Engineer: The target is DUF3243 domain-containing protein, possibly just one domain of it: MNNNTETVENKVEDKLNEMSQEKKDNILSSFNEFKSYLGDKVTKGEKLGLNDNQLALAAKKTADYLATHEEPQNEAQYLLHELWKVGNEEEQHHLAHMLVKLVKE

The starting minibinder is: EEEEEEEEEEEERRLRRLLIQLLSWAALILSGIDAIIALKLSGRDPNDEDAYEAAIRNAVDDAKAFARRLEERD

Computed backbone of the complex, before any changes:
């Protein structure tokens, strides 16, 4: 009797855990691919002697280019475009630097 | 009801799309690392604005291809 009750509770908990874990795995998989793709670029830059500040400045220059030459194509781009535009040079450099650190882990 | 399941699935797709859009934006910005790498490898002067802008355009185009791959993952 207790085993039947525990088995039913375990099945419900297992299904809830599977659902939560599956969603986490999907998000983590996309994030891990993002970090792998961009982390390789950071590694290449470091082999050429570029430090985090120099990599962040290159990223900042690209964001400035995008803000000038590309129109936002979706809601996330629109928000991030506006966020970039309200920042001063130091804030923009810090954001870019945070992104470089994010992909190095 | 099946309608509630469809609403939950659509909401999950919308959230995932927004997350992919955020990652794609970050990838576009960080693709500038490829641009500066290309300039250093080619020996071009970073003050050559035309060369730098061309390197940025190429890096951005490559990052857009990466963003499409993220969007197609399921």
């Amino acid at each position: 009797m207790n085993n039947n009750t525990e088995t039913v509770e375990n099945k419900v908990e297992d299904k809830l855990n599977e659902m939560s874990q599956e969603k986490k795995d999907n998000i983590l998989s996309s994030f891990n691919e993002f970090k792998s793709y961009l982390g390789d670029k950071v590694t290449k830059g470091e082999k050429l002697g570029l430090n985090d500040n120099q990599l962040a400045l290159a990223a900042k220059k690209t964001a400035d280019y995008l803000a000038t030459h590309e129109e936002p194509q979706n809601e996330a781009q629109y928000l991030l475009h506006e966020l970039w535009k309200v920042g001063n040079e130091e804030e923009q450099h810090h954001l870019a630097h945070m992104l470089v650190k994010l992909v190095k882990e | 009801e099946e309608e509630e399941e469809e609403e939950e699935e659509e909401e999950e797709r919308r959230l995932r799309r927004l997350l992919i859009q955020l990652l794609s934006w970050a990838a576009l910005i960080l693709s500038g690392i490829d641009a500066i790498i290309a300039l250093k490898l080619s020996g071009r002067d970073p003050n050559d604005e035309d060369a730098y802008e061309a390197a940025i355009r190429n890096a951005v185009d490559d990052a857009k291809a990466f963003a499409r791959r993220l969007e197609e993952r399921d």

Analyst: Every structure and binding outcome here is computed, not measured.

Engineer: So if I introduce W25L/K40F/K64R/R69L, does predicted binding go down?

Analyst: Yes, it drops sharply. In the starting design, binder Trp25 rests against target Leu80, binder Lys40 lies along target Leu48 and Leu50, and binder Lys64 forms a salt bridge with target Glu70. The edited binder cannot be placed reliably, so no new contacts show which edit is responsible. The starting design remains the best design so far.

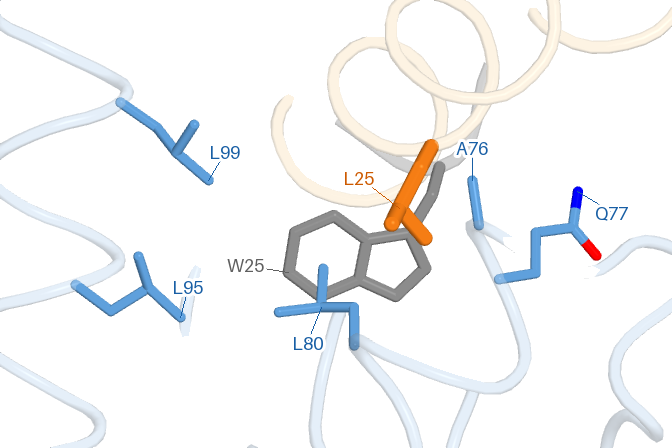
W25L near target Gln77, Leu80 and Leu99, with the old side chain gray, the new one orange and target residues blue. Here and below, any dashes link polar atoms that lie close in one sampled model; the discussion ignores those that don't recur across predictions.

Engineer: What is your verdict on K40H: a help, a hindrance, or neither for predicted binding?

Analyst: A hindrance, so it is dropped. Binder Lys40 reaches both target Leu48 and Leu50, whereas histidine only grazes Leu48. Lysine has a long hydrocarbon stem beneath its charged tip, and that stem probably covers the two leucines better than a shorter, polar ring can.

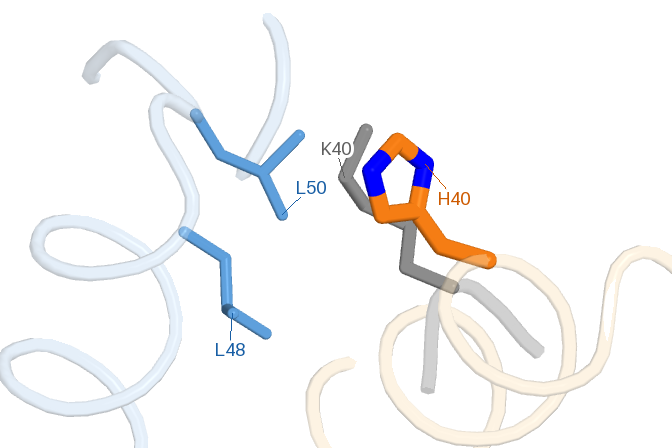
K40H beside target Leu48 and Leu50.

Engineer: Which direction does the predicted affinity move with E12Q/L28V/R57I/F66L?

Analyst: Steeply downward, and none is kept. Removing the charge at binder position 12 ends its salt bridge with target Lys23. Binder Leu66 still meets target Phe34 and Tyr37, but lacks the phenylalanine's contact with Glu33. Binder Val28 and Ile57 settle against target Leu66 and Tyr65, respectively. The lost charge pair or aromatic ring may outweigh those gains, but this step cannot separate them.

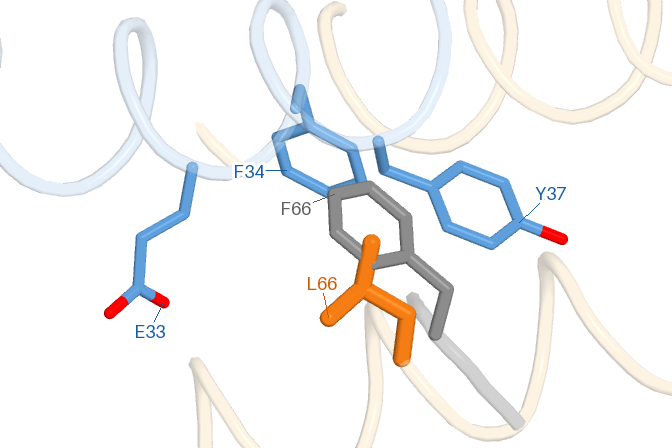
F66L with target Glu33, Phe34 and Tyr37.

Engineer: In the computational model, does L22R/A27P/I29V/R57Y tighten or loosen the complex?

Analyst: It loosens it severely, leaving no dependable arrangement, so the set is discarded. Beforehand, binder Leu22 contacts target Ala76 and Leu80, binder Ala27 contacts target Phe34, and binder Ile29 contacts target Ala59 and Ala63. Proline lacks the backbone hydrogen needed mid-helix, and arginine brings charge to a greasy patch. Both are plausible culprits, though neither is isolated.

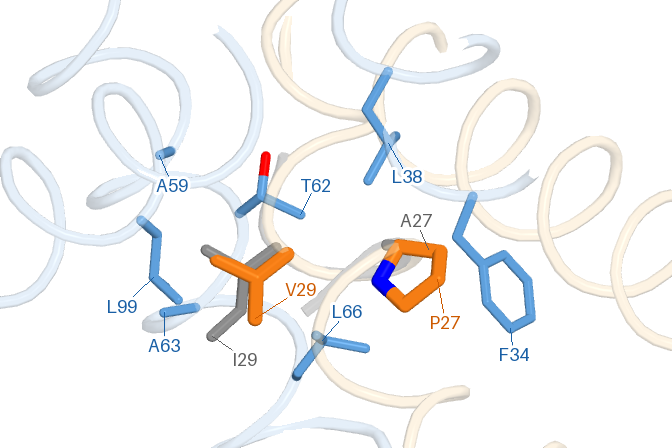
I29V and A27P near target Phe34, Ala59, Ala63 and Leu99.

Engineer: Can you tell me whether L41K damages the modelled interface?

Analyst: No, it likely benefits binding, and this becomes the best design so far. Binder Lys41, toward the end of the first helix, touches target Leu48 just as the leucine did. Elsewhere, binder Ile29 gains contact with target Leu99. The local contacts don't explain the improvement; perhaps this edge position prefers a hydrocarbon stem with a water-friendly tip.

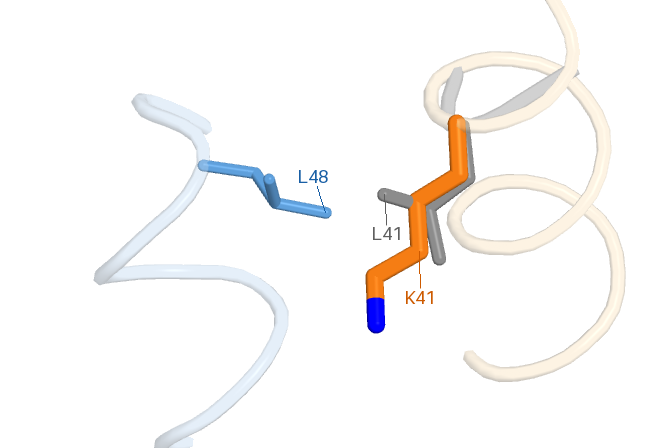
L41K next to target Leu48.

Engineer: D74Q: good idea or bad idea for predicted binding?

Analyst: Neither, really. It holds about steady, so the edit is not adopted. Asp74, the binder's last residue, has no persistent partner. Glutamine there makes a hydrogen bond to target Ser30, and binder Leu70 also meets that serine. A bond at a chain end may add little because water competes for it.

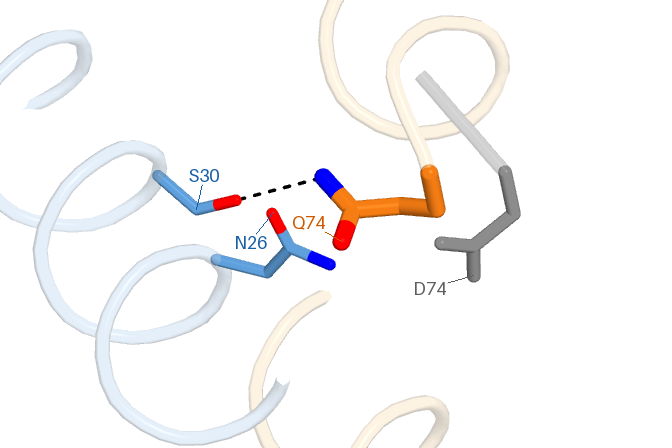
D74Q near target Asn26 and Ser30.

Engineer: If I introduce I29L/S31A/I37V/Y52I, does computed binding go down?

Analyst: Yes, it falls a long way, and the best design so far stands. There, binder Ile29 fits against target Ala59, Ala63 and Leu99, binder Ile37 against target Lys44, Gly45 and Leu48, and binder Tyr52 against target Lys61. After the edits, no trustworthy complex emerges. Even mild changes of shape may add up to a poor fit, but the cause is unresolved.

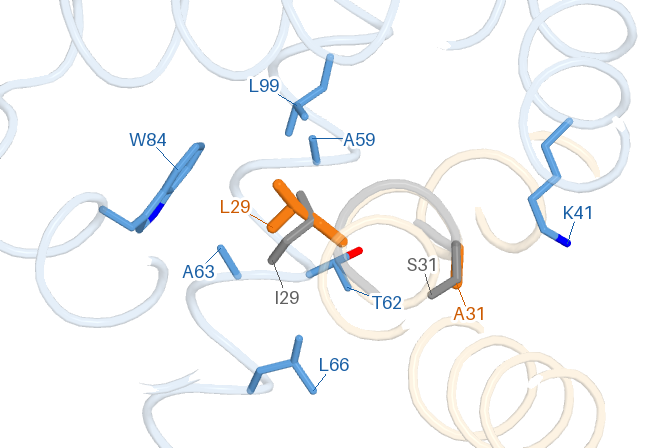
I29L and S31A near target Ala59, Thr62, Ala63 and Leu99.

Engineer: Is E12Q/L19N/I29E/R73Q predicted to be a help, a hindrance, or neither?

Analyst: A major hindrance, so nothing carries forward. Binder Glu29 retains target Ala63 but loses Ala59 and Leu99, and a charge in that hydrophobic spot is probably costly. Binder positions 12 and 73 also give up their salt bridges with target Lys23 and Glu33. Binder Asn19 trades nonpolar contact with target Ile27 for a hydrogen bond to its backbone. Any of these could contribute.

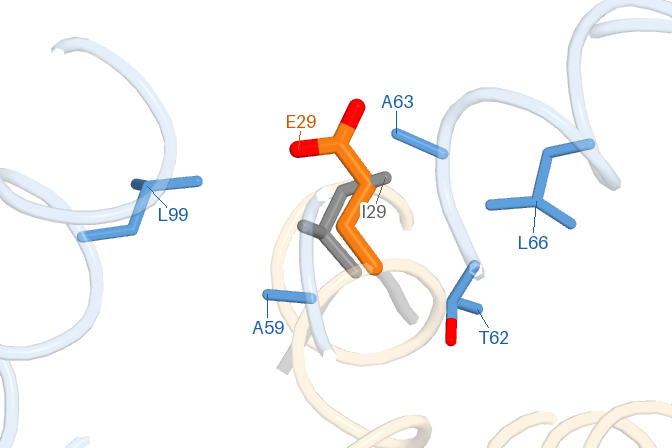
I29E with target Ala59, Ala63 and Leu99.

Engineer: Which way does the modelled affinity move with W25Y/K41E/Y52M/V60L?

Analyst: Upward, and all four enter the best design so far. Binder Tyr25 keeps target Leu80 and exchanges Leu99 for Leu66 and Gln77. Binder Glu41 still touches target Leu48 and adds a salt bridge with target Lys44. On the binder's second helix, Met52 adds target Ala58 to its Lys61 contact, while Leu60 extends from target Leu66 to Thr62 and Tyr65.

Broader packing and the new charge pair may share the credit. The gain comes even though binder Glu12 loses its salt bridge, which suggests that pair is dispensable.

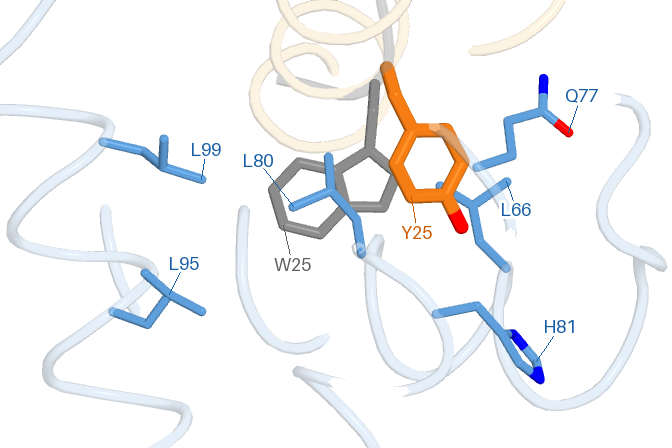
W25Y among target Leu66, Gln77, Leu80 and Leu99.

Engineer: Does E5N/L22R/L23V/D74Y tighten or loosen the computed complex?

Analyst: It loosens it greatly, and the set is rejected. Binder Arg22 keeps target Ala76 but loses Leu80, and the shorter binder Val23 keeps target Phe31 and Phe34 but loses Ser30. Binder Tyr74 gains a hydrogen bond to target Ser29, while position 5 stays out of contact. I suspect the disturbed leucine sites, particularly since L22R also features in an earlier steep decline.

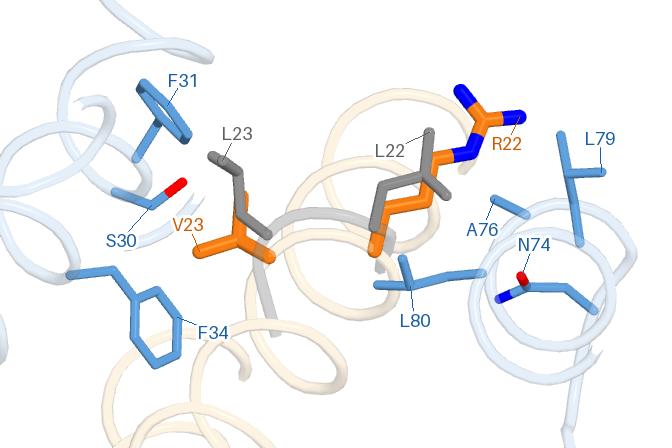
L23V and L22R near target Phe31, Phe34, Ala76 and Leu80.

Engineer: Does E12R/L18N/Y25L/R69N damage the predicted interface?

Analyst: No, binding likely holds, though without a gain the edits are left behind. Binder Leu25 keeps target Gln77 and Leu80, swapping Leu66 for Ala76. Binder positions 12 and 69 lose target Lys23 and Glu33, and binder Asn18 only brushes target Glu75. Those contacts appear expendable. Leucine also seems workable at binder position 25, so it may not be what spoils the first step.

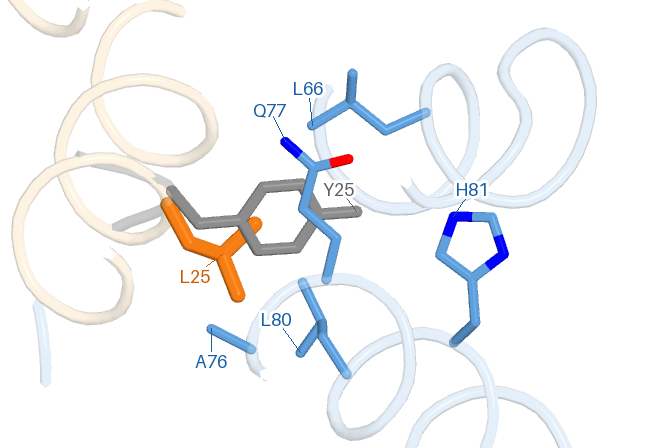
Y25L with target Leu66, Ala76, Gln77 and Leu80.

Engineer: L19F/L22H/L23Q/D74E: good idea or bad idea, going by the predictions?

Analyst: Bad idea; binding drops and the set goes no further. Binder Phe19 adds target Phe31, His22 keeps the leucine's partners, and Gln23 makes a hydrogen bond to target Ser30. However, His22 and Gln23 put polar groups against target Leu80, Phe31 and Phe34, which probably compensate poorly for the water they shed. Binder Phe66 also loses target Glu33 and Phe34, and binder Glu74 finds no partner.

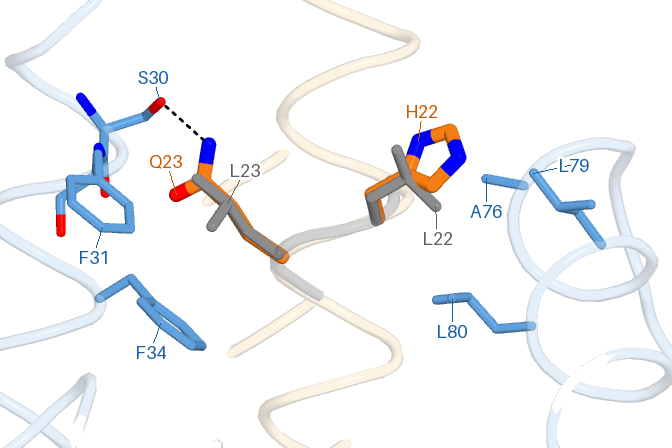
L23Q and L22H near target Ser30, Phe31, Phe34 and Leu80.

Engineer: So if I introduce G32A, does modelled binding go down?

Analyst: Yes, it drops heavily, so glycine stays. Binder Gly32 makes a backbone hydrogen bond to target Thr62. Alanine instead presses against target Ala58 and Ala59, while binder Glu41 loses target Leu48 and binder Leu60 loses target Thr62. Alanine usually suits a helix better, but here the two chains seem to approach so closely that even a methyl group wedges them apart.

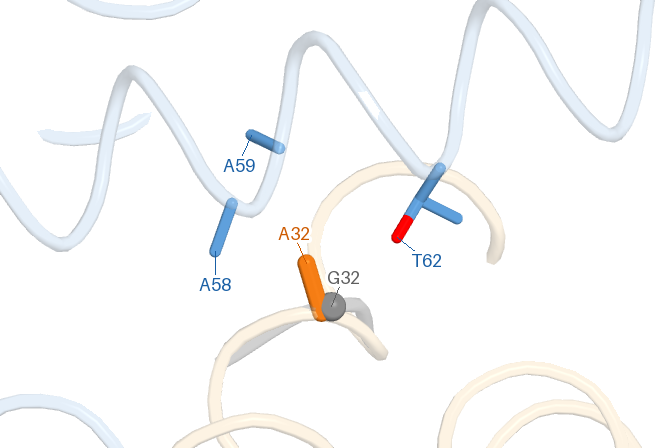
G32A beside target Ala58, Ala59 and Thr62.

Engineer: Your verdict on A26I/I36A/P46I/D74Q for predicted binding: help, hindrance, or neither?

Analyst: A help, making this the best design so far. Binder Ile26 keeps target Phe34 and reaches Leu99. In the binder's loop, Ile46 meets target Gln54 and Leu57, where proline merely skimmed Lys61. Binder Ala36 largely withdraws from target Leu50 and Ala58, and binder Gln74 again bonds to target Ser30.

D74Q alone is about neutral earlier, so the added nonpolar contacts are likelier contributors. Binder Gly32 also loses its hydrogen bond here, suggesting that its small size matters more than that bond.

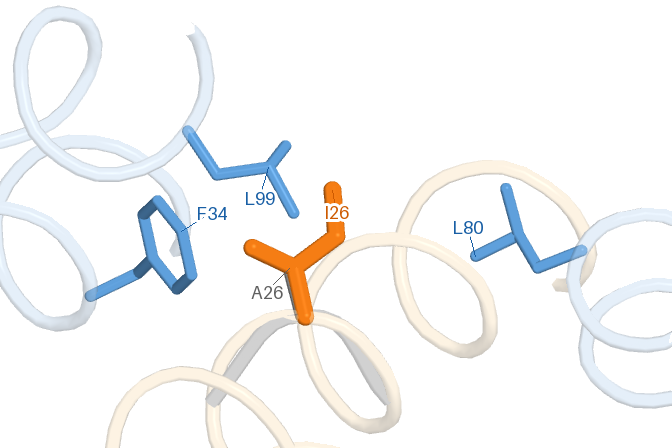
A26I with target Phe34, Leu80 and Leu99.

Engineer: Which direction does the computed affinity move with L30E/I37H/I56V/E71Y?

Analyst: Far downward, so these are set aside. Binder Leu30 nestles among target Leu38, Leu99, Val100 and Val103; glutamate loses both valines and brings charge into that greasy pocket. Binder Val56 keeps target Tyr65 but loses Lys61 and Thr62. Binder His37 adds hydrogen bonds to the backbone of target Lys41 and Gly45, and binder Tyr71 stays unengaged. Burying the charge is my leading suspect, though it is not isolated.

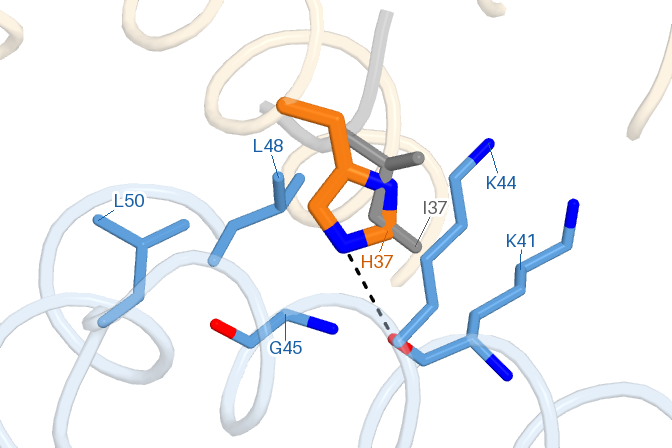
I37H near target Lys41, Lys44, Gly45 and Leu48.

Engineer: In the model, does L22I/Y25A/I56L/L70A tighten or loosen the complex?

Analyst: It loosens it, and the edits are not kept. Binder Ile22 and Ala25 both lose target Leu80, and Ala25 also loses target Leu66. Binder Leu56 gives up target Lys61, while binder Ala70 shifts from target Ser30 to Phe34. Thinner coverage around target Leu80 is a plausible cause, since alanine is much smaller than the other residues tried at binder position 25.

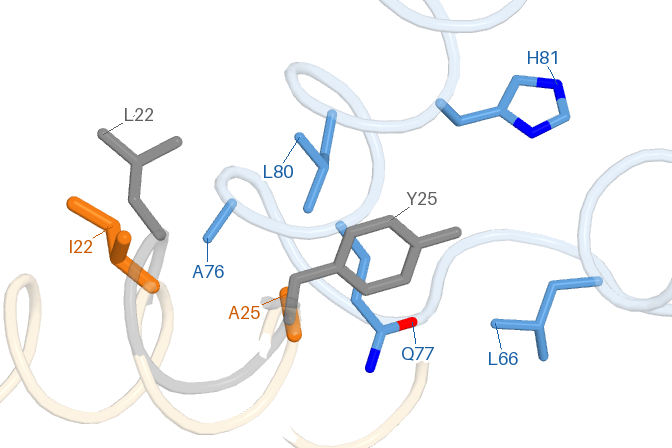
Y25A and L22I near target Leu66, Ala76, Gln77 and Leu80.

Engineer: Which design comes out best overall?

Analyst: The one carrying W25Y/A26I/I36A/L41E/P46I/Y52M/V60L/D74Q, with a confidently modelled interface and far better predicted binding than the start: EEEEEEEEEEEERRLRRLLIQLLSYIALILSGIDAAIALKESGRDINDEDAMEAAIRNALDDAKAFARRLEERQ

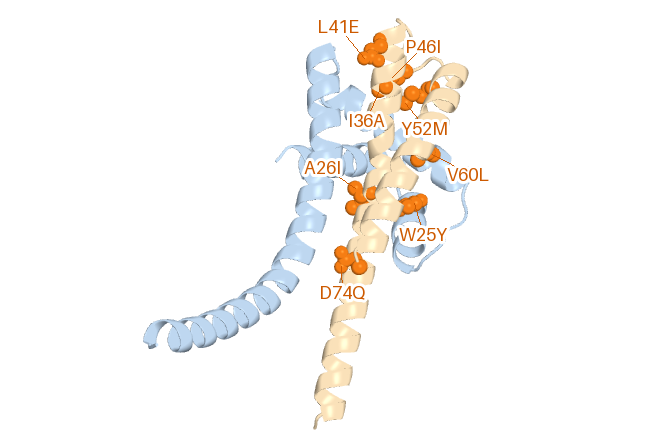
The final complex, with the target pale blue, the binder pale orange and side chains that differ from the start as orange spheres.

Engineer: What does this target want from a binder?

Analyst: The predictions favor a hydrophobic face on the binder's first helix. Leu22 and Tyr25 cover target Leu80, Leu23 and Ile26 meet target Phe34, and Ile29 and Leu30 gather around target Leu99. Position 25 appears to accept several large nonpolar side chains, while position 32 favors glycine. Toward that helix's end, long charged side chains fit: Lys40 and Glu41 both lie against target Leu48.

The binder's loop and second helix extend the nonpolar surface, with Ile46 at target Leu57, Met52, Ile56 and Leu60 along the stretch from target Ala58 to Leu66, and Phe66 against target Phe34 and Tyr37. Binder Asp34, Lys64 and Arg73 pair with target Lys41, Glu70 and Glu33, respectively.

The predictions argue most directly against alanine at binder position 32 and histidine at 40. Less certainly, because those edits come in groups, they disfavor polar or charged residues at 22, 23, 29 and 30, proline within the first helix, and trading nonpolar packing for extra hydrogen bonds.